# Mutations in a nanobody against a PqqD family protein

An arginine stands out at the target site, on a strand that adjoins a helical surface of mixed hydrophobic and acidic character. The target is a PqqD family protein from Eubacteriales, possibly a single domain of it, and the binder is a 120-residue nanobody. All structures and binding outcomes described here come from computation, not measurement.

Target sequence: MKLSPNFLIHVQDDEHLLIPVSDAKFSGVVRGNKTFGAIISCLKDETTEEGIVESLKAQFEGADEEVIKADVAKALSELRKIEAITD

Starting nanobody: QVKLQQSGGGLVQPGGSLRLSCAASESVTGILSMGWYRQAPGNQRELVATIYSDGRAIYADSVKGRFTISRDNAKNTVYLQMNNLEPGDTAVYYCNLLLKATSIAGYDYWGQGTQVTVSS

This is the structural model for those sequences.
Amino acid sequence: MKLSPNFLIHVQDDEHLLIPVSDAKFSGVVRGNKTFGAIISCLKDETTEEGIVESLKAQFEGADEEVIKADVAKALSELRKIEAITD
Amino acid sequence: QVKLQQSGGGLVQPGGSLRLSCAASESVTGILSMGWYRQAPGNQRELVATIYSDGRAIYADSVKGRFTISRDNAKNTVYLQMNNLEPGDTAVYYCNLLLKATSIAGYDYWGQGTQVTVSS
Repeated sequence: MKLSPNFLIHVQDDEHLLIPVSDAKFSGVVRGNKTFGAIISCLKDETTEEGIVESLKAQFEGADEEVIKADVAKALSELRKIEAITD
Repeated sequence: QVKLQQSGGGLVQPGGSLRLSCAASESVTGILSMGWYRQAPGNQRELVATIYSDGRAIYADSVKGRFTISRDNAKNTVYLQMNNLEPGDTAVYYCNLLLKATSIAGYDYWGQGTQVTVSS
């Protein structure tokens, strides 16, 4: 899986944005925290859900692994609903 | 998908009043906030007022006491009552809707903008 070319990553202040461009049907902007930013950064290249979880575990020392897994699973589910992920 | 329909605005003399409206195209759950931003030529978009799901409102210092934000949950509509308008209030006003998507991200929806012009 990787980020659809119909979305751009933009960081503004402490917020991580996913902005629809070109032919995207999603009409809003996704606004997320640093954890969300790390997830979408992993999606710049082909990856897996487990690969994203391992990357976040390495980046967020002391974070609860089950919380990371839940955040990743839910974020990927929402990103698929807006067609932000390609397989 | 949610769309925001803005109405109101226009040309007004200093000291005048306007009321802006913004309606969501459908009933939505998970609203964190609705609000109004403005952008004057050559400036960045700035916050004017935000109303949270619990009814708490915040205002930019420049509009406190003159502007009132309110929400009608049954109509999925937010209002901005603008009183004692000044030339510095001239801008395009954008409605914003923030929905919670996950614990780490939300969806921002924006209206198309409404011009407000206060003639000096």

Numbering is sequential along each chain and follows no antibody scheme. The nanobody's CDR3 makes most of the contacts, forming backbone hydrogen bonds with target V29, R31 and N33, while framework residues Q1 and V2 meet target S27. Each design mutates the nanobody and is compared with the parent, the best design up to that point.

1. Y109G removes a CDR3 ring that rests on the target loop at F26, S27 and G28. The model output is impaired binding. No reliable pose emerges, so new contacts cannot be assigned, but glycine has no side chain to cover this loop.

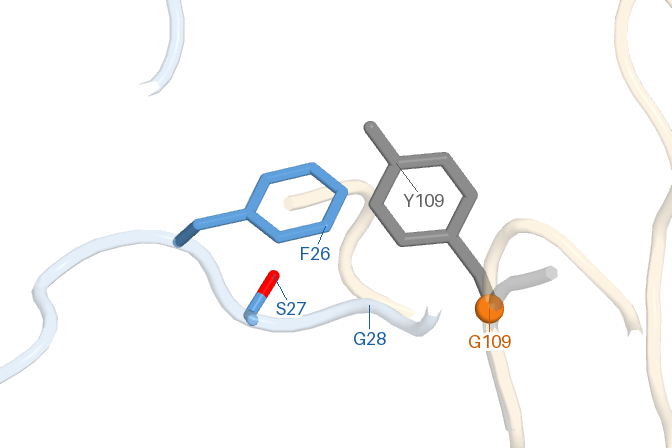
Y109G overlaid on the parent's pose near target F26, S27 and G28, with the old side chain gray, the new residue orange and target residues blue. Here and below, any dashes link polar atoms that lie close in one sampled model; some don't hold up in repeat predictions, and the text doesn't count them.

2. D108E lengthens an acidic residue that has a backbone hydrogen bond to target V29 and a salt bridge to R31. Its predicted effect is a large boost in binding. Both interactions persist, so the contacts alone do not explain the gain, although the extra methylene may ease the approach to the arginine. This design becomes the parent.

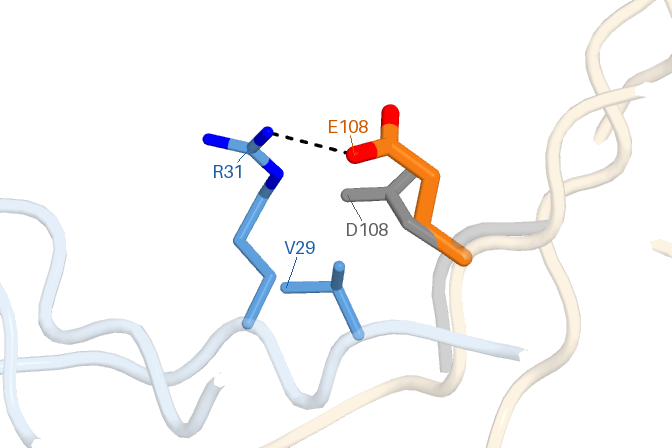
D108E with target V29 and R31.

3. Y107F removes the hydroxyl from a ring that lies against target F26, V30, E78 and I82 and hydrogen-bonds to the side chain and backbone of E78. Against the parent, it is predicted to give a poorer binder. Phenylalanine keeps the packing but not the hydrogen bonds, and nanobody Y109 loses contact with target S27. The hydroxyl therefore appears to matter.

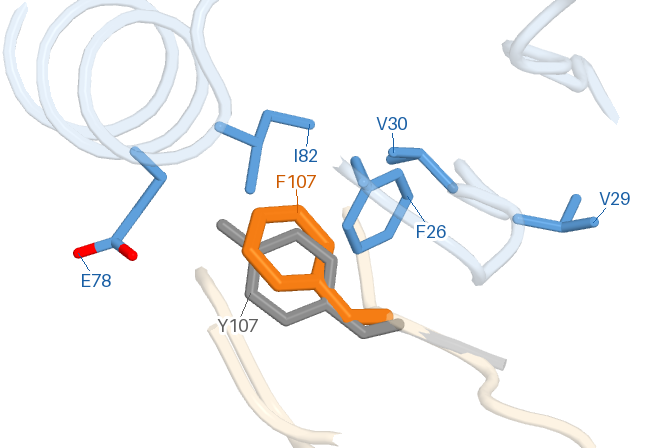
Y107F with target F26, V29, V30, E78 and I82.

4. Y109I puts a branched aliphatic side chain in place of the ring on target F26, S27 and G28. The model reports greatly impaired binding. It finds no dependable pose, and isoleucine may be a poor substitute for a flat surface over this loop.

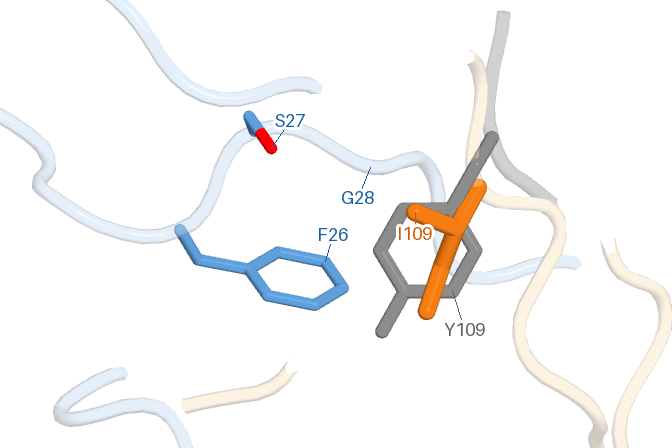
Y109I with target F26, S27 and G28.

5. I104G removes the side chain of a residue that touches target N33, T35, F36 and D71 and shares a backbone hydrogen bond with N33. The mutation sharply reduces predicted binding. The pose is uncertain, and lost hydrophobic packing and a looser CDR3 are both plausible causes.

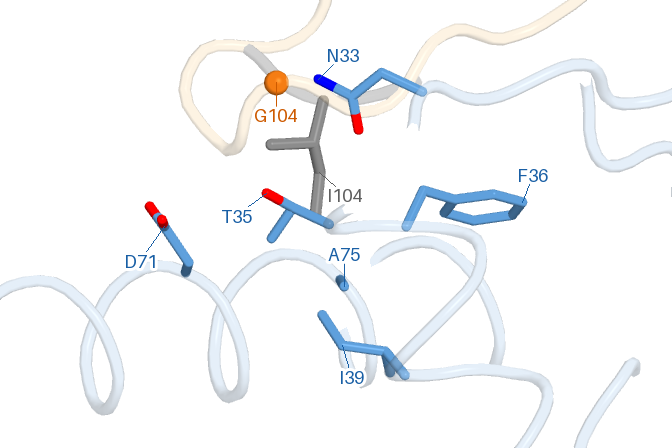
I104G with target N33, T35, F36, I39, D71 and A75.

6. G106Q adds a side chain where glycine offers only a backbone hydrogen bond to target R31. The nanobody is predicted to bind about as well as the parent, which is retained. The bond survives while other contacts shift: nanobody W110 gains a backbone hydrogen bond to target S27 as V2 loses one, for example. The position seems to have room for a side chain.

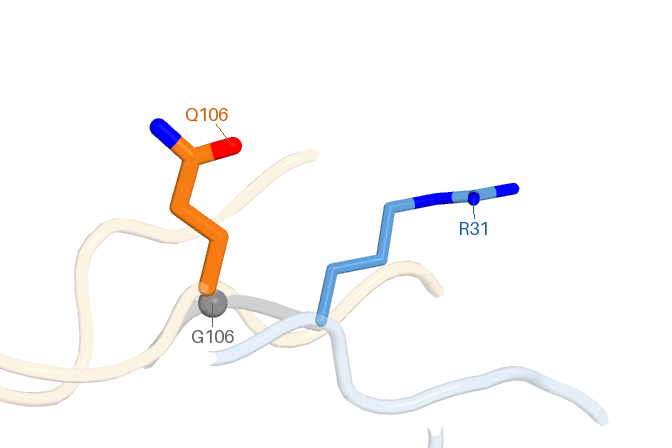
G106Q with target R31.

7. Y107T substitutes a small hydroxyl-bearing residue for the tyrosine that contacts target F26, V30, E78 and I82. Modelled binding is severely impaired. No pose is well supported, and threonine is probably too short to cover the hydrophobic patch or bring its hydroxyl to E78.

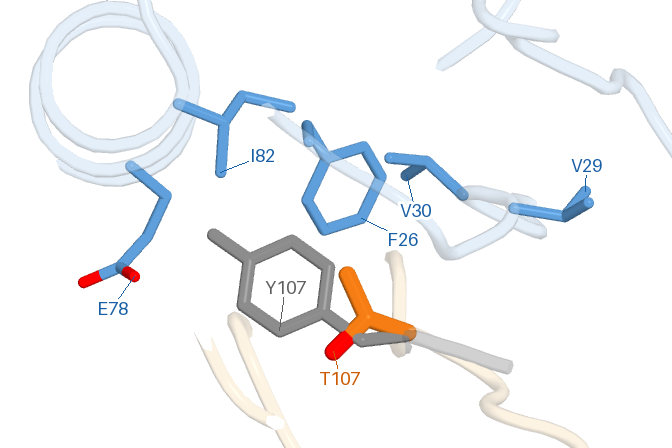
Y107T with target F26, V29, V30, E78 and I82.

8. I104V shortens the side chain on target N33, T35, F36 and D71, while Y109M replaces the ring on F26, S27 and G28. Together they greatly reduce predicted binding. The complex cannot be placed reliably, and the loss cannot be divided between the two mutations.

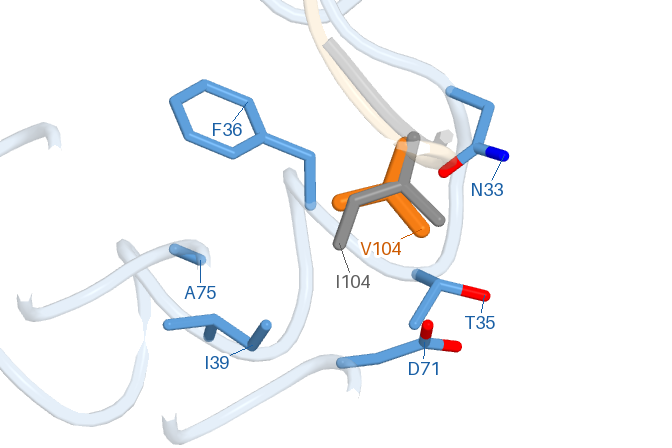
I104V with target N33, T35, F36, I39, D71 and A75.

9. A105Y enlarges a residue that touches only target F36. It is predicted to leave the nanobody a weaker binder than the parent. The new ring reaches V30, F36, A75 and E78 and hydrogen-bonds to the A75 backbone, but nanobody Y107 loses its hydrogen bonding to E78. Accommodating the new hydroxyl may disturb that neighbouring interaction.

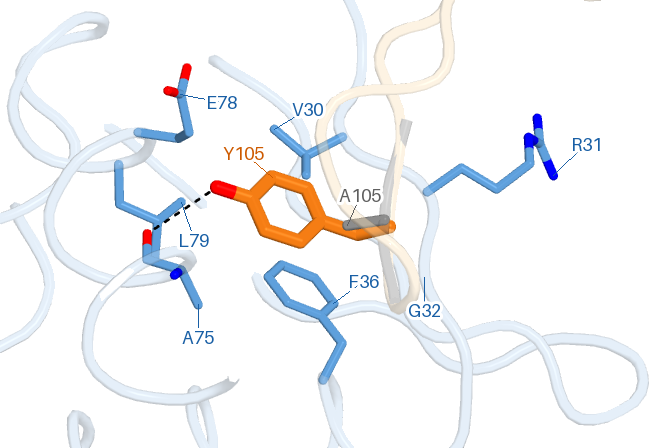
A105Y with target V30, R31, G32, F36, A75, E78 and L79.

10. Y107H puts a smaller, polar ring in place of the tyrosine on target F26, V30, E78 and I82. The model indicates impaired binding. Histidine keeps F26 and V30 but reaches neither E78 nor I82, suggesting that the length of tyrosine matters.

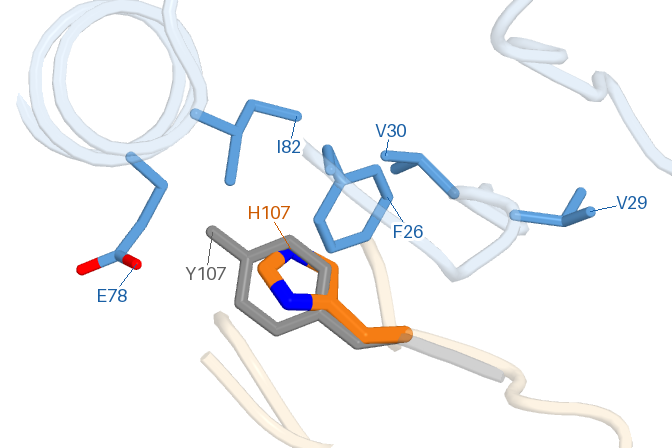
Y107H with target F26, V29, V30, E78 and I82.

11. I104Y and Y109W enlarge the residue on target N33, T35, F36 and D71 and the ring on F26, S27 and G28, respectively. The pair cuts predicted binding sharply. Most contacts remain, W109 hydrogen-bonds to S27, and Y104 bonds to D71 while nanobody S103 loses its bond there. These changes do not readily explain so large a loss, and neither mutation is isolated.

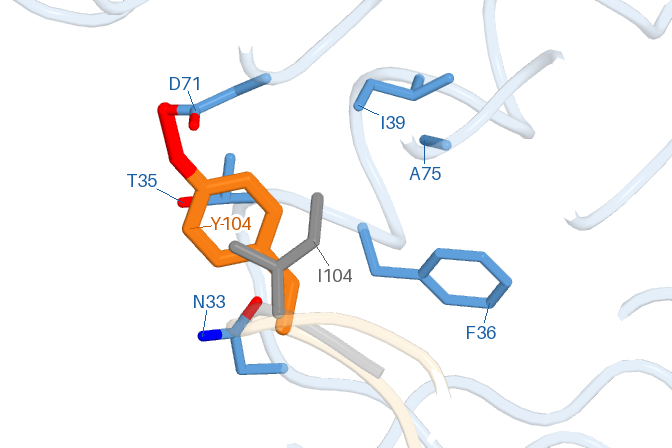
I104Y with target N33, T35, F36, I39, D71 and A75.

12. A105L extends the alanine beside target F36, and Y109N replaces the ring on F26, S27 and G28 with a small amide. Relative to the parent, a poorer binder is predicted. L105 adds contacts with V30, A75 and E78, but N109 only grazes G28, and nanobody V2 loses its hydrogen bond to S27. Uncovering the loop may outweigh the added packing, though the effects are not separable.

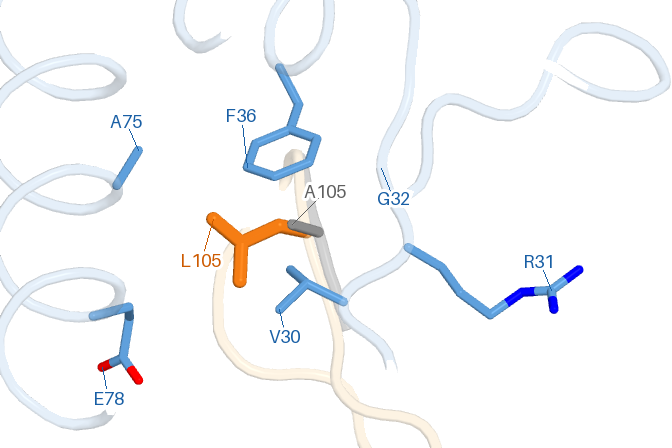
A105L with target V30, R31, G32, F36, A75 and E78.

13. I104K introduces a positive charge where isoleucine meets target N33, T35, F36 and D71. The model returns greatly impaired binding. No trustworthy pose results; despite the nearby acid, lysine may be unable to replace compact hydrophobic packing.

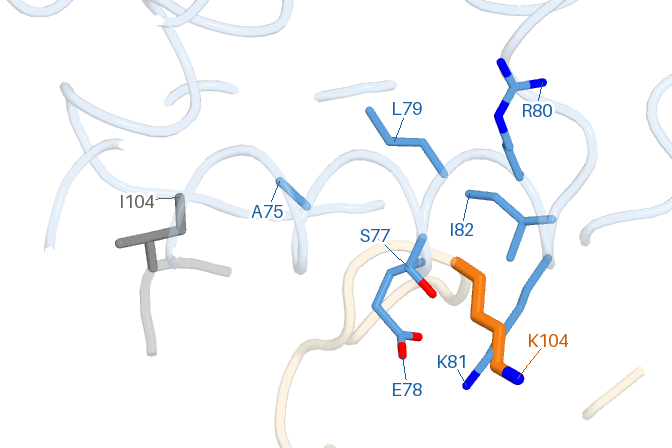
I104K overlaid on the parent's pose, with target A75, S77, E78, L79, R80, K81 and I82.

14. Y107L replaces the ring on target F26, V30, E78 and I82, and E108Y replaces the acid paired with R31. The combination lowers predicted binding drastically. Its pose is unresolved, and removing both the hydroxyl for E78 and the charge for R31 is a plausible cause.

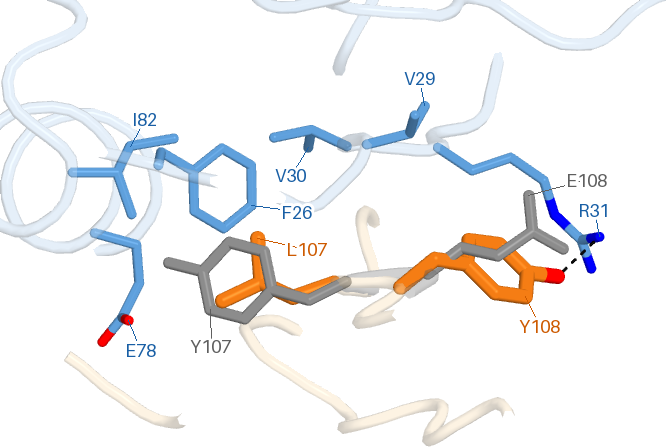
Y107L and E108Y with target F26, V29, V30, R31, E78 and I82.

15. A105E places an acid where alanine touches target F36. The result is predicted to be a far poorer binder than the parent. No convincing pose is found, and a carboxylate probably suits neither the hydrophobic surroundings nor the nearby target E78.

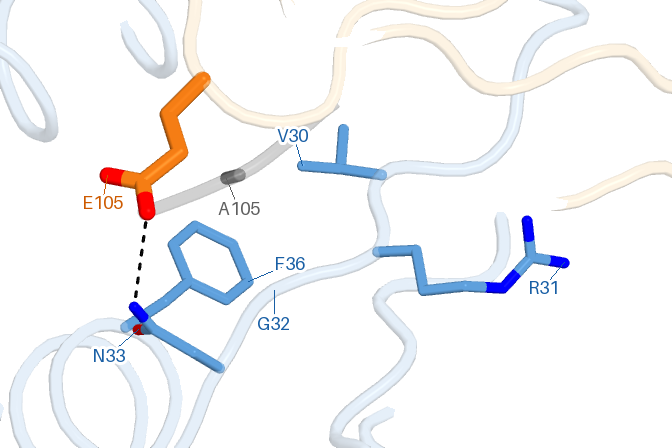
A105E with target V30, R31, G32, N33 and F36.

16. S103R replaces a serine that hydrogen-bonds to target D71. The model output is improved binding. Arginine forms a salt bridge with D71, and the complementary charge likely accounts for the gain. This design, carrying D108E and S103R, becomes the parent.

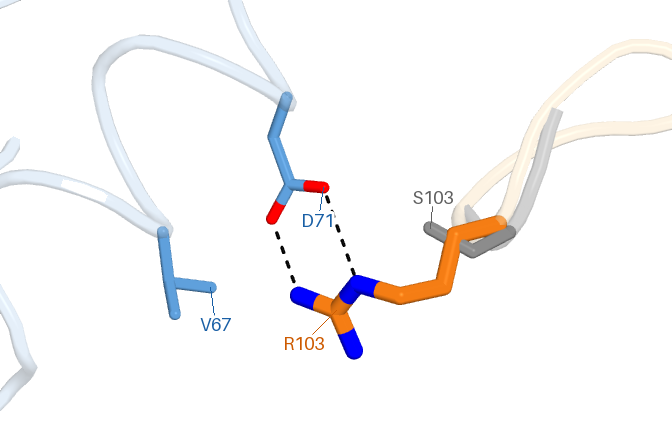
S103R with target V67 and D71.

17. Y107L, now alone, replaces the tyrosine that lies on target F26, V30 and I82 and hydrogen-bonds to E78. Its effect is to reduce predicted binding. Leucine keeps only V30, and nanobody Y109 loses contact with target S27. Hydrophobicity alone appears insufficient here.

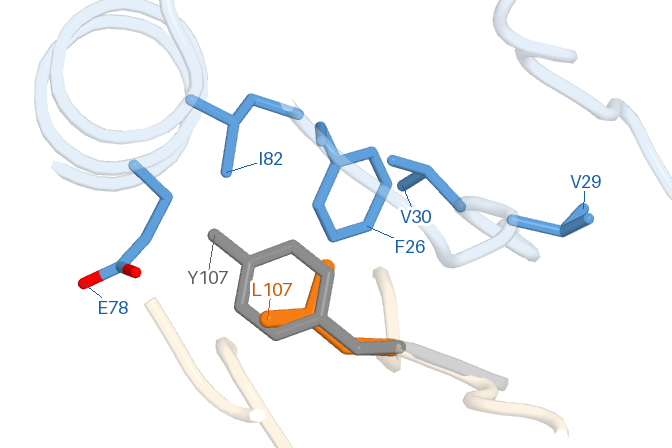
Y107L with target F26, V29, V30, E78 and I82.

18. Y109M, on its own, exchanges the ring on target F26, S27 and G28 for a flexible chain. It is predicted to make the nanobody a weaker binder than the parent. Methionine touches only F26, and nanobody V2 loses its hydrogen bond to S27. Tyrosine may both cover the loop and help position the framework beside it.

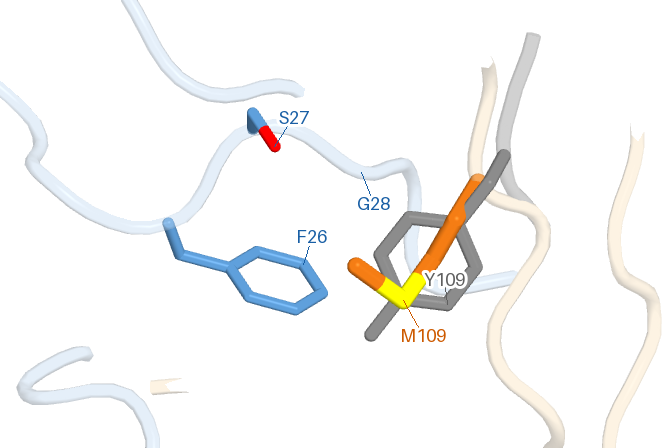
Y109M with target F26, S27 and G28.

19. A105F enlarges the alanine on target F36, and G106Y adds a ring where the backbone bonds to R31. The model reports improved binding. F105 contacts V30, F36, A75, E78 and L79, and unlike Y105 it leaves the bond between nanobody Y107 and E78 intact. Y106 keeps the backbone bond, lies against R31 and hydrogen-bonds to target E15, although nanobody Y109 loses contact with S27. Either ring or both may provide the gain, and both are carried forward.

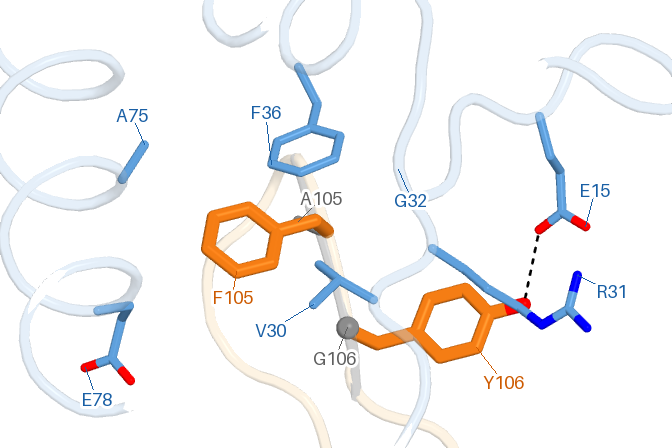
A105F and G106Y with target E15, V30, R31, G32, F36, A75 and E78.

## Final design

Design 19 is the best overall, combining S103R, A105F, G106Y and D108E. Its interface is modelled with confidence, and its predicted binding is far better than that of the starting nanobody.

Final sequence: QVKLQQSGGGLVQPGGSLRLSCAASESVTGILSMGWYRQAPGNQRELVATIYSDGRAIYADSVKGRFTISRDNAKNTVYLQMNNLEPGDTAVYYCNLLLKATRIFYYEYWGQGTQVTVSS

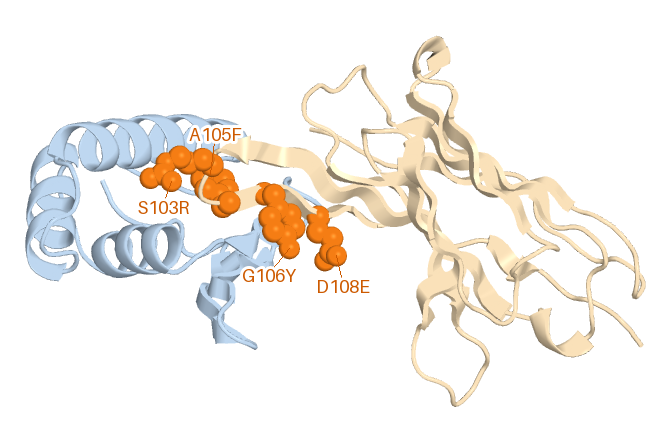
The final complex, with the target pale blue, the nanobody pale orange and side chains that differ from the start as orange spheres.

## What the target wants

The predictions favor a CDR3 that pairs its backbone with target V29, R31 and N33 and presents complementary charges: arginine at nanobody position 103 for target D71, and glutamate rather than aspartate at 108 for target R31.

They also favor keeping nanobody I104 against target T35 and F36, Y107 across the F26, V30 and I82 patch with its hydroxyl on E78, and Y109 over F26 and G28. Every design that alters one of these three has lower predicted binding, although some also carry a second mutation. Phenylalanine at 105, packed between the target strand and helices, and tyrosine at 106, along R31, are favored as a pair but untested separately.

The predictions argue against glycine or lysine at 104, glutamate or tyrosine at 105, shortening 107 or removing its hydroxyl, and giving up the ring at 109. Added contacts offer no assurance of better predicted binding, particularly when an existing hydrogen bond is lost.